This notebook follows a 64-residue minibinder modelled against a nucleoside 2-deoxyribosyltransferase from Candidatus Paceibacterota, a member of an enzyme family that transfers deoxyribose between nucleobases. The site poses a mixed chemical problem. Target helices present Leu80, Gly83, His84, Ile86, Asn87, Leu90 and Ile91, a largely nonpolar surface with polar interruptions. Beside them runs a target strand, Phe107 to Leu109, whose backbone can pair with a strand from a binder. The loops at its ends are polar or charged: Lys104 and Lys105 on one side, Asp110 and Ser111 on the other. A binder has to satisfy all three surfaces at once.

Structures and outcomes alike were computed, with each sequence change judged by how a structure prediction model rated the interface; nothing was measured.

Target sequence: MKIFFSTSPRAKQDYSQEIERIYSYLDKNGLQLTDEIIRNVTEDEFYSWNDAQRKKYYVNTMHAIKKADICIFEATYPSLGVGHLINQALINGKPVITMYTNGKKPFMLDSADIDKITLVEYDKTNLETVLSSALEYAKEDSDVRFDFLISAAIGRYLNWISRVKKIPRSVFLRGMIEERMKADAEYGEV

Starting binder: SSSRKIAVYIYKGDKIYKVIVEVNGKRLEFKAEEVLVMPNGVFFTFDDQLYLVFNPSEVEVIEE

Predicted starting complex, target first:
Amino acid sequence: MKIFFSTSPRAKQDYSQEIERIYSYLDKNGLQLTDEIIRNVTEDEFYSWNDAQRKKYYVNTMHAIKKADICIFEATYPSLGVGHLINQALINGKPVITMYTNGKKPFMLDSADIDKITLVEYDKTNLETVLSSALEYAKEDSDVRFDFLISAAIGRYLNWISRVKKIPRSVFLRGMIEERMKADAEYGEV
Amino acid sequence: SSSRKIAVYIYKGDKIYKVIVEVNGKRLEFKAEEVLVMPNGVFFTFDDQLYLVFNPSEVEVIEE
Repeated sequence: MKIFFSTSPRAKQDYSQEIERIYSYLDKNGLQLTDEIIRNVTEDEFYSWNDAQRKKYYVNTMHAIKKADICIFEATYPSLGVGHLINQALINGKPVITMYTNGKKPFMLDSADIDKITLVEYDKTNLETVLSSALEYAKEDSDVRFDFLISAAIGRYLNWISRVKKIPRSVFLRGMIEERMKADAEYGEV
Repeated sequence: SSSRKIAVYIYKGDKIYKVIVEVNGKRLEFKAEEVLVMPNGVFFTFDDQLYLVFNPSEVEVIEE
């Protein structure tokens, strides 16, 4: 799963530790970052860029958003740049997680549909837990509904295995398909 | 059809702006110190807070 993460470089003044905790969580959980520029640049370096460097940053950032499955933003520092990137993620049909702390909640209003935006507050103790829960919710929001008829024999088996394993029938079916996907080498091509 | 009317406006300075939006049939007014107007939204800051208004039917920014 590919993740775009960004925040204002100005947020590094007061929130550098939180920003690095987000990057470290994503690395440790096998989530592929589409871009790491904010991690690797200082505030002073970013705002010293010339026009060519700014254009390159914007082009690369738009590409990174398009590649992502989910976009995450840390929005505690009030930044028009972060607002712009959130908008670009939504235009590209991406699920958006917006994280904030210290009561610095971004005001959000959408006339159409905000189901793709998860807005969550974190603190110093629960950042990774909040991020984990938000990622799980964003994955569910991208799920598709699929229905088909099954034989009575299949139905009885699903009821039996659900009781034996103490899991919902849908969880069992999804797990079986996921195992087959991993085993199918031809599907693994990008 | 290809349109060249997509406009991006940035309002920034030592002034306060009034941002007026219409969303879901409601007219709302805000103060802003910095404003970014995009075709699909208006984003602004005021008093150390970020404001994101997506897909407004009307947007007006007034310098005060």

In the starting model, the binder's fifth strand paired with the target strand through backbone hydrogen bonds. Its Phe54 reached the helices, and its Asp48 formed a salt bridge with target Lys104. This was the first current lead.

The first variant was L28Y/F43I/Q49R. On the binder's third strand, Leu28 had only grazed target Leu109. Phe43, on the fourth, had covered Gly83, His84 and Asn87, while the Gln49 side chain had hydrogen-bonded to the backbone of Lys105. Predicted binding improved, and all three replacements were carried forward. Tyr28 now rested on Leu109, Ile43 touched Leu80 and Gly83, and Arg49 kept the bond to Lys105. The fuller contact from the larger Tyr28 may have helped, but the three effects were not separated.

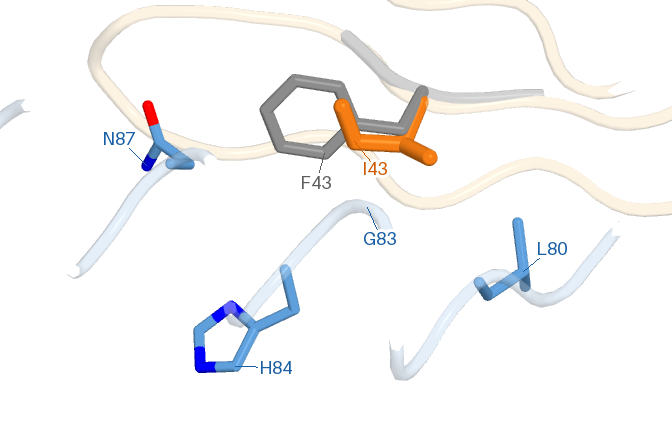
F43I beside target residues Leu80, Gly83, His84 and Asn87, with the old side chain in gray, the new one in orange and the target in blue. These views use one predicted model apiece and draw its polar contacts as dashes; the text follows the consensus of the predictions, so the two can differ.

L50V/F54N/N55Q came next, all at the strand-five end of the interface. In the current lead, Leu50 touched Pro78, Phe54 lay against Asn87, Leu90 and Asp110, and Asn55 hydrogen-bonded to Asp110 through its side chain and to Ser111 through its backbone. Predicted binding was far weaker, so the lead stayed. Asn54 gained hydrogen bonds to Asn87 and Asp110 but lost Leu90, and Gln55 lost the bond to Asp110. Exchanging a large aromatic for a small polar side chain probably cost nonpolar contact, though the other replacements may have contributed.

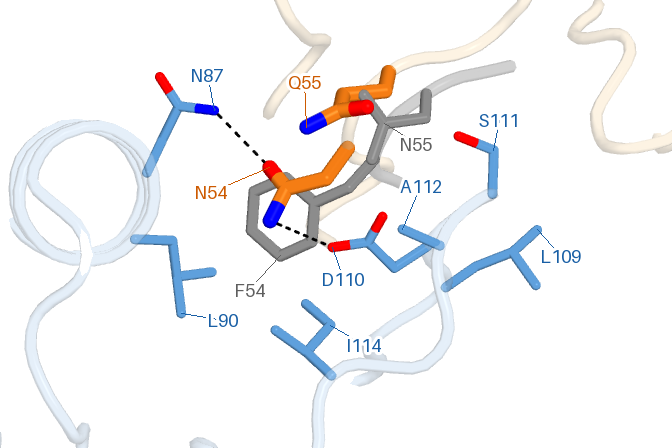
F54N and N55Q near target residues Asn87, Leu90, Leu109, Asp110, Ser111, Ala112 and Ile114.

The V35K/M38S/D48P variant changed two third-strand positions and one loop. Val35 had grazed Leu80, Met38 had touched Asn87, and Asp48 had held its salt bridge with Lys104. The modelled interaction became much weaker, and none of these replacements was kept. The predicted placement was too uncertain for its new contacts to be read. Proline carries no charge to pair with Lys104, which offers one plausible reason for the loss, but not an isolated one.

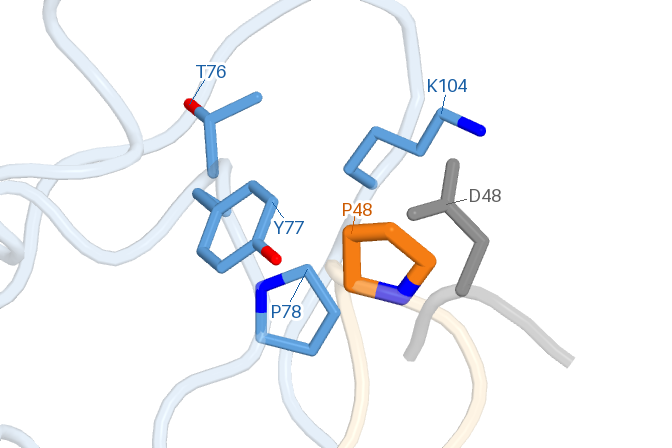
D48P laid onto the earlier design's pose, with target residues Thr76, Tyr77, Pro78 and Lys104.

K12N/Y28W/L50F combined a loop position without steady target contact with two interface positions. Tyr28 had rested on Leu109, and Leu50 on Pro78. Predicted binding was reduced, and the current lead was retained. Yet Trp28 touched both Phe107 and Leu109, and Phe50 spread across Ala75, Pro78, Ser79, Val82, Gly83 and Pro106 while its backbone bond to Phe107 survived. The longer contact list does not explain the decline; the larger aromatic at 50 may simply have been too bulky.

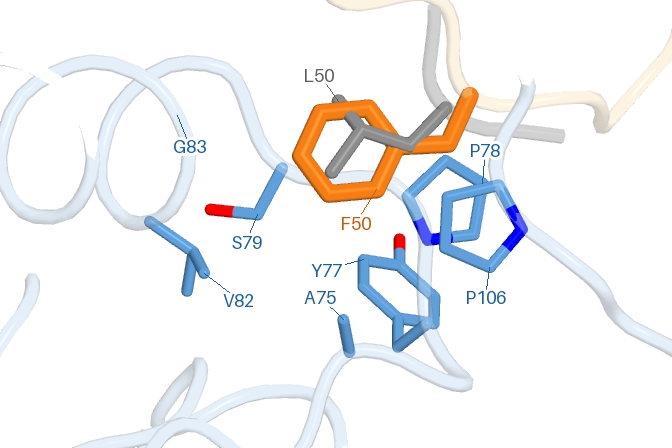
L50F among target residues Ala75, Tyr77, Pro78, Ser79, Val82, Gly83 and Pro106.

With N24H/M38H/N40F, two loop positions and one strand position changed. Asn24 had touched Ser111, Met38 had touched Asn87, and Asn40 had hydrogen-bonded to Asn87 while resting on Ile91. The variant was predicted to bind more weakly than the lead, which therefore stood. His24 and His38 added hydrogen bonds to the Ser111 backbone and to Asn87 respectively. Phe40 kept Ile91 but, lacking a polar side chain, could not replace the bond to Asn87; that loss may have mattered.

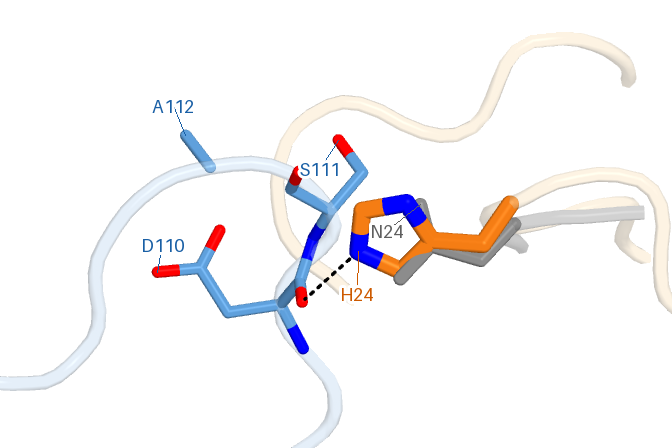
N24H beside target residues Asp110, Ser111 and Ala112.

F30I/L50H/N55Y altered three established contacts. Phe30 had covered Phe107, Leu50 had touched Pro78, and Asn55 had bonded to Asp110 and Ser111. Predicted binding fell sharply, leaving the lead in place. Ile30 only skimmed Phe107. His50 gained side-chain hydrogen bonds to the backbones of Tyr77 and Ser79 and reached several neighbors, while Tyr55 met Ala112 but lost the bond to Asp110. Loss of the aromatic at 30 may have contributed, since the extra contacts at 50 did not rescue the variant.

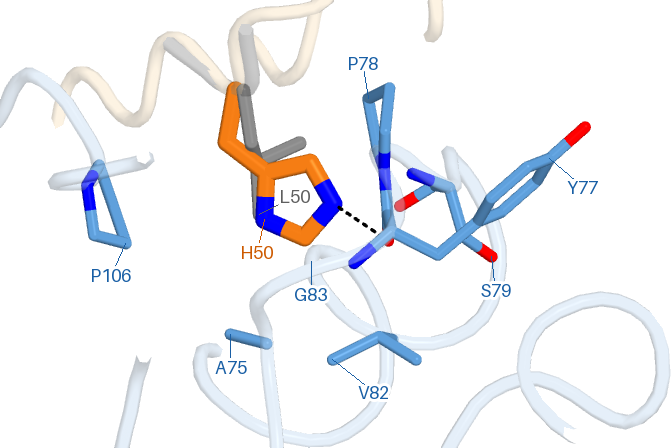
L50H near target residues Ala75, Tyr77, Pro78, Ser79, Val82, Gly83 and Pro106.

I43L/R49S/L50F revisited position 50 with different partners. Ile43 had touched Leu80 and Gly83, the Arg49 side chain had bonded to the Lys105 backbone, and Leu50 had rested on Pro78. The modelled interaction was far weaker than the lead's, and the replacements were dropped. Leu43 moved to Gly83 and His84, and Phe50 again made a broad set of contacts. Ser49 merely skimmed Pro78; its short side chain probably could not replace arginine's reach to Lys105.

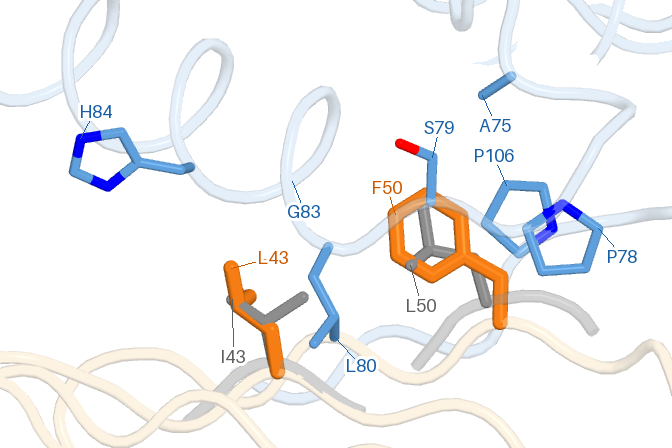
L50F and I43L with target residues Ala75, Pro78, Ser79, Leu80, Gly83, His84 and Pro106.

The V35I/M38A/I43M variant varied nonpolar side chains facing the helices. Val35 had grazed Leu80, Met38 had touched Asn87, and Ile43 had covered Leu80 and Gly83. Predicted binding was essentially unchanged, so the earlier lead remained. Ile35 still grazed Leu80, and Ala38 now only grazed Asn87. Met43 touched Gly83, His84 and Asn87, perhaps compensating for the smaller residue at 38.

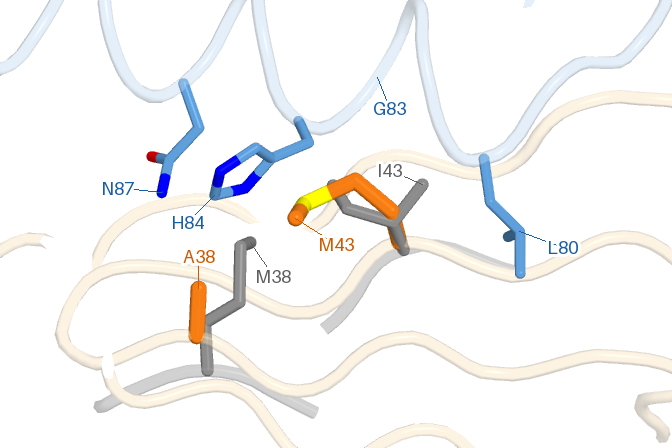
I43M and M38A facing target residues Leu80, Gly83, His84 and Asn87.

K12R/Y28L/F54M tested a loop residue and two interface side chains. Lys12 had no steady target contact, Tyr28 rested on Leu109, and Phe54 touched Asn87, Leu90 and Asp110. Predicted binding stayed about level, and the current lead was kept. Arg12 grazed Leu80 and Leu28 grazed Leu109. Met54 retained all the contacts of Phe54, including the backbone bonds to Leu109 and Ser111; its long nonpolar side chain may be an adequate substitute here.

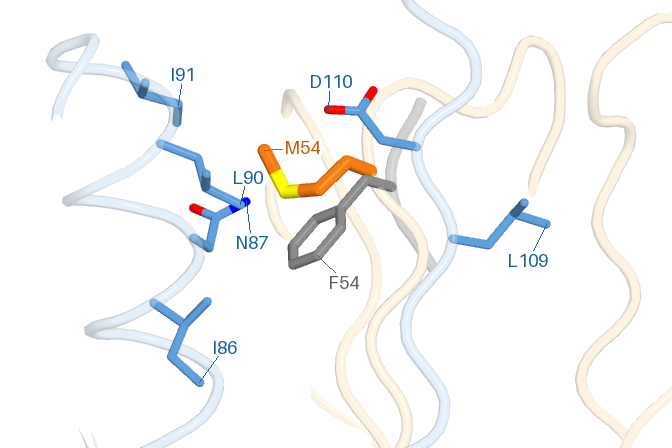
F54M near target residues Ile86, Asn87, Leu90, Ile91, Leu109 and Asp110.

Y28L/I43L/L50M placed flexible or branched nonpolar side chains at three contact positions. Tyr28 had touched Leu109, Ile43 had touched Leu80 and Gly83, and Leu50 had touched Pro78. The variant's predicted binding was weaker, so the lead did not change. Leu28 scarcely met Leu109, Leu43 shifted to Gly83 and His84, and Met50 reached Ala75, Pro78, Ser79 and Val82. Wider contact at 50 again failed to bring a gain; reduced contact at 28 may have been part of the cost.

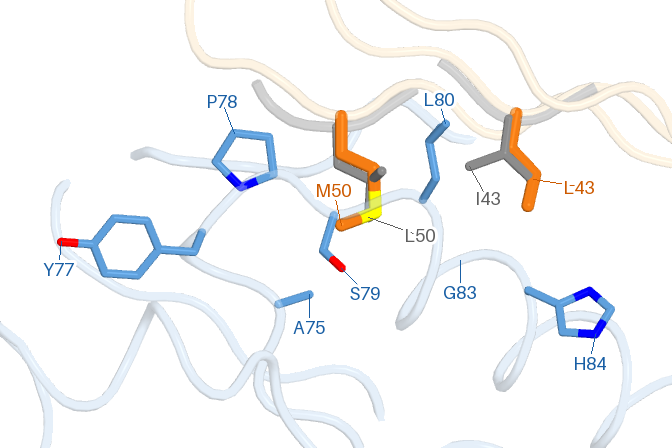
L50M and I43L beside target residues Ala75, Tyr77, Pro78, Ser79, Leu80, Gly83 and His84.

In K12G/L36M/G41V, Lys12 and Gly41 began without steady target contact, while Leu36 touched Leu80 and His84. Predicted binding improved, and this variant became the current lead with all three replacements. Met36 preserved both of its predecessor's contacts. Val41 added a contact with Asn87, Ile43 gained His84, and Met38 moved from Asn87 to His84. The new nonpolar side chain at 41 may have helped fill the helix-facing surface, but no single replacement can claim the gain.

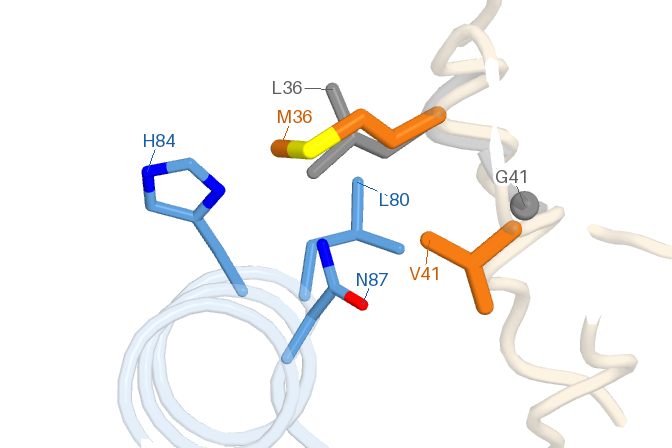
L36M and G41V with target residues Leu80, His84 and Asn87.

R4E/I6N/L52F paired two positions lacking steady target contact with one in the strand pairing. Leu52 touched Gly83, Ile86 and Met108, and its backbone bonded to Phe107 and Leu109. There was no meaningful change in predicted binding, and the current lead stayed. Phe52 reproduced the same contacts and backbone bonds, although Ile43 lost His84. Both leucine and phenylalanine are nonpolar, which may explain the tolerance.

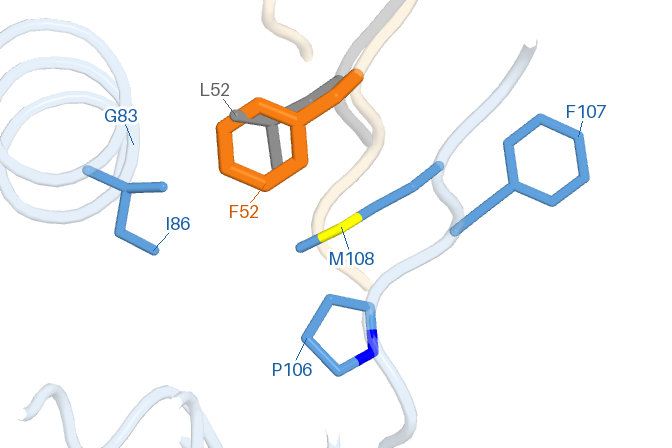
L52F near target residues Gly83, Ile86, Pro106, Phe107 and Met108.

Y28S/I43V/F54L trimmed three interface side chains. Tyr28 had rested on Leu109, Ile43 on Leu80, Gly83 and His84, and Phe54 on Leu90 and Ile117. Predicted binding was reduced, and none of the replacements advanced. Ser28 had no steady target contact, Val43 lost His84, and Leu54 kept Leu90 but exchanged Ile117 for Asp110. Less nonpolar surface is a likely common cause, without showing which position mattered most.

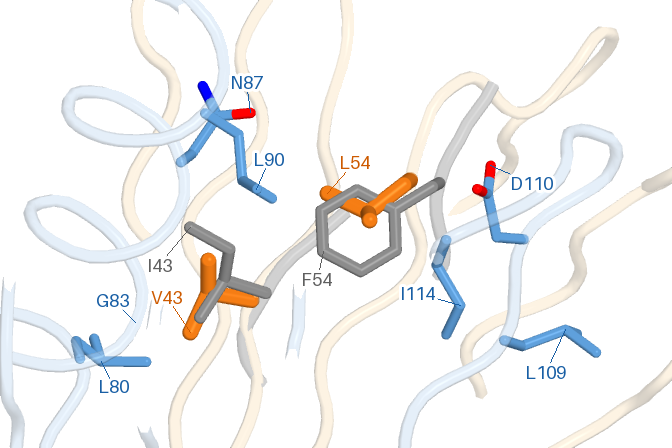
F54L and I43V among target residues Leu80, Gly83, Asn87, Leu90, Leu109, Asp110 and Ile114.

I6N/A7G/L52F returned to position 52 alongside two residues without steady target contact. Leu52 again began against Gly83, Ile86 and Met108. Predicted binding held steady, and the lead was unchanged. Phe52 preserved those contacts and both backbone bonds. Asn24 gained a hydrogen bond to Asp110, while Ile43 lost His84. The similar nonpolar character at 52 again offers a modest explanation.

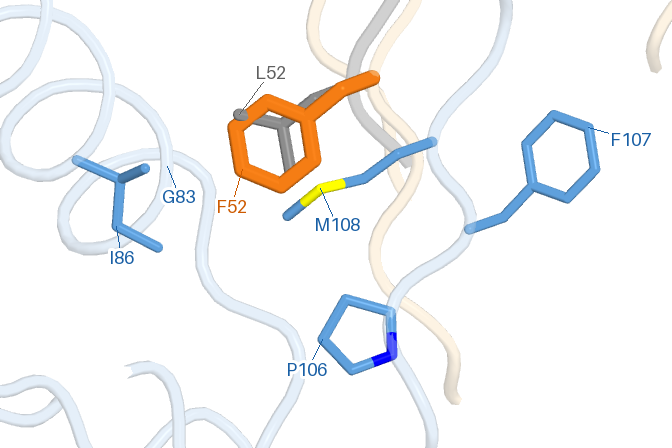
L52F beside target residues Gly83, Ile86, Pro106, Phe107 and Met108.

For K5S/V23W/F54Y, Lys5 had no steady target contact, Val23 touched Leu109, and Phe54 touched Leu90 and Ile117. The modelled interaction became weaker, so the current lead continued. Trp23 added Asp110 to its contact with Leu109. Tyr54 kept Leu90, gained Asp110 and Ile114, and lost Ile117. Elsewhere, Ile43 lost His84 and Leu52 lost Ile86. Those losses may have offset the gains, but the contacts do not identify a decisive replacement.

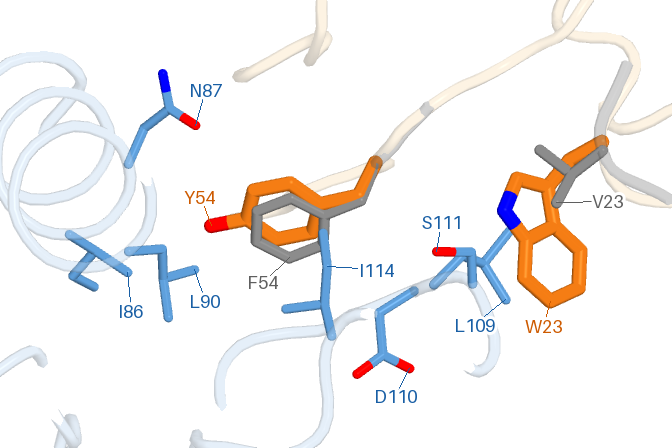
F54Y and V23W near target residues Ile86, Asn87, Leu90, Leu109, Asp110, Ser111 and Ile114.

The K5R/R49Q/L52F variant kept a positive charge at 5, where there was no steady target contact, and removed one at 49. Arg49 had used its side chain to bond to the Lys105 backbone, while Leu52 touched Gly83, Ile86 and Met108. Predicted binding was unchanged overall, and the lead remained. Gln49 preserved the bond to Lys105, and Phe52 preserved its predecessor's contacts. A polar side chain able to make that bond may suffice at 49, even without a charge.

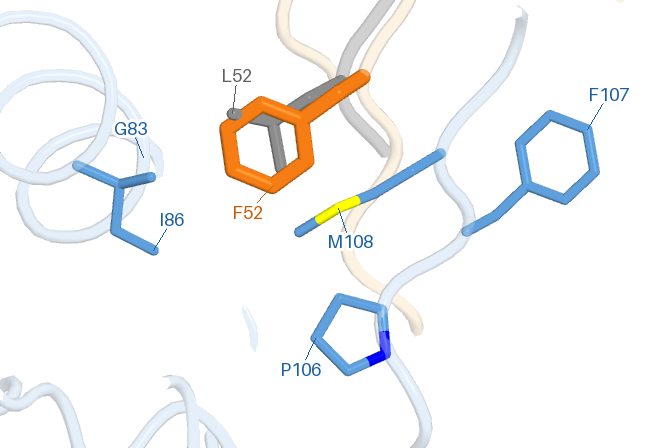
L52F with target residues Gly83, Ile86, Pro106, Phe107 and Met108.

F30H/N40A/Y51D changed two residues touching Phe107 and one bonding to Asn87. Phe30 and Tyr51 supplied the Phe107 contacts; Asn40 supplied the hydrogen bond. Predicted binding was far weaker, and the lead was left intact. His30 still touched Phe107, and Asp51 both touched it and bonded to its backbone. Ala40 lost Asn87, Arg49 lost its Lys105 bond, and Phe54 lost its backbone bond to Leu109. Replacing aromatic Tyr51 with a charged residue was probably unfavorable beside Phe107, though the damage was shared.

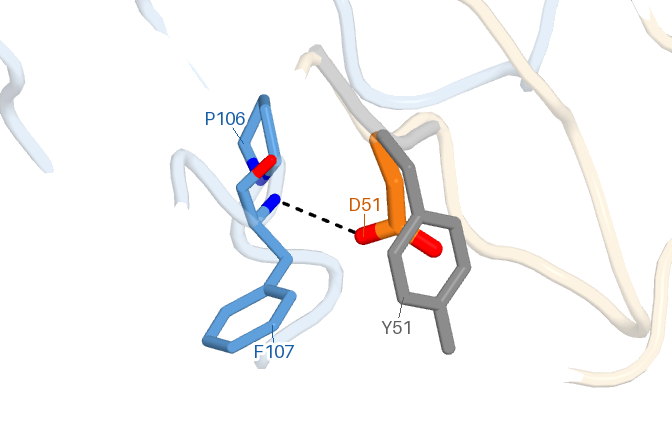
Y51D facing target residues Pro106 and Phe107.

E34S/D48E/R49H altered one helix-facing position and two near the target's lysines. Glu34 had touched Leu80, Asp48 had formed the salt bridge with Lys104, and Arg49 had bonded to the Lys105 backbone. The variant was predicted to bind less strongly, and its replacements were not carried forward. Ser34 kept Leu80, Glu48 kept the salt bridge, and His49 kept its bond while touching Lys104, Lys105 and Phe107. Local contacts therefore do not explain the result; lost contacts from Val23 and Tyr28 to Leu109, and from Phe30 to Phe107, may have contributed.

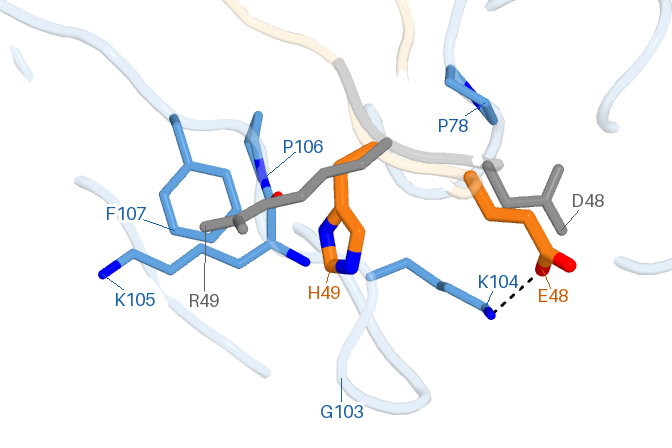
R49H and D48E near target residues Pro78, Gly103, Lys104, Lys105, Pro106 and Phe107.

The overall best was the variant carrying L28Y/F43I/Q49R and K12G/L36M/G41V. Its predicted binding was far stronger than the starting design's, and its modelled interface was confident.

Final binder: SSSRKIAVYIYGGDKIYKVIVEVNGKRYEFKAEEVMVMPNVVIFTFDDRLYLVFNPSEVEVIEE

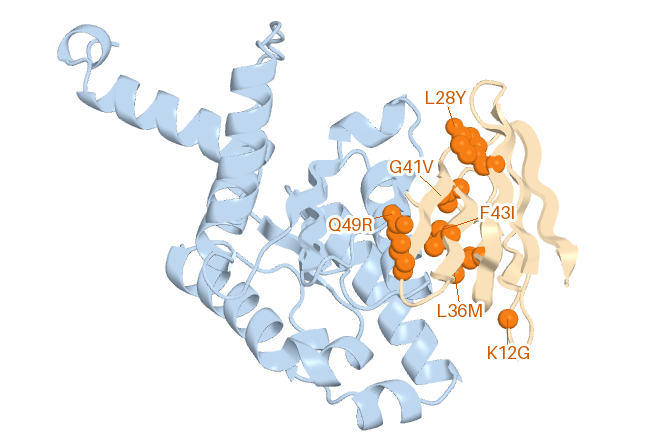
The whole final complex, with the target in pale blue, the binder in pale orange and the side chains changed from the start shown as orange spheres.

For this target, the predictions favor a binder strand that pairs with Phe107 and Leu109 while presenting nonpolar side chains to the helices. Position 54 favors a large nonpolar residue: phenylalanine led, methionine was tolerated, and asparagine appeared in a much weaker variant. At 52, leucine and phenylalanine were interchangeable within the combinations tried. Position 50 favors leucine; valine, phenylalanine, histidine and methionine all accompanied losses, even when contacts multiplied, so contact breadth alone is a poor guide.

Facing the helices, isoleucine at 43, methionine at 36 and valine at 41 belong to the best combination, and methionine at 43 was tolerated in one variant. Near Phe107 and Leu109, the predictions favor aromatics at 30, 51 and 28, though leucine at 28 was tolerated once. At the polar edges, they favor aspartate at 48 facing Lys104, arginine or glutamine at 49 for the Lys105 backbone, and asparagine at 40 and 55 for Asn87 and Asp110. The patterns to avoid are a short side chain at 49, proline at 48, and polar replacements at the nonpolar center. Because replacements were always grouped, these remain preferences of the predictions, not proven effects of single residues.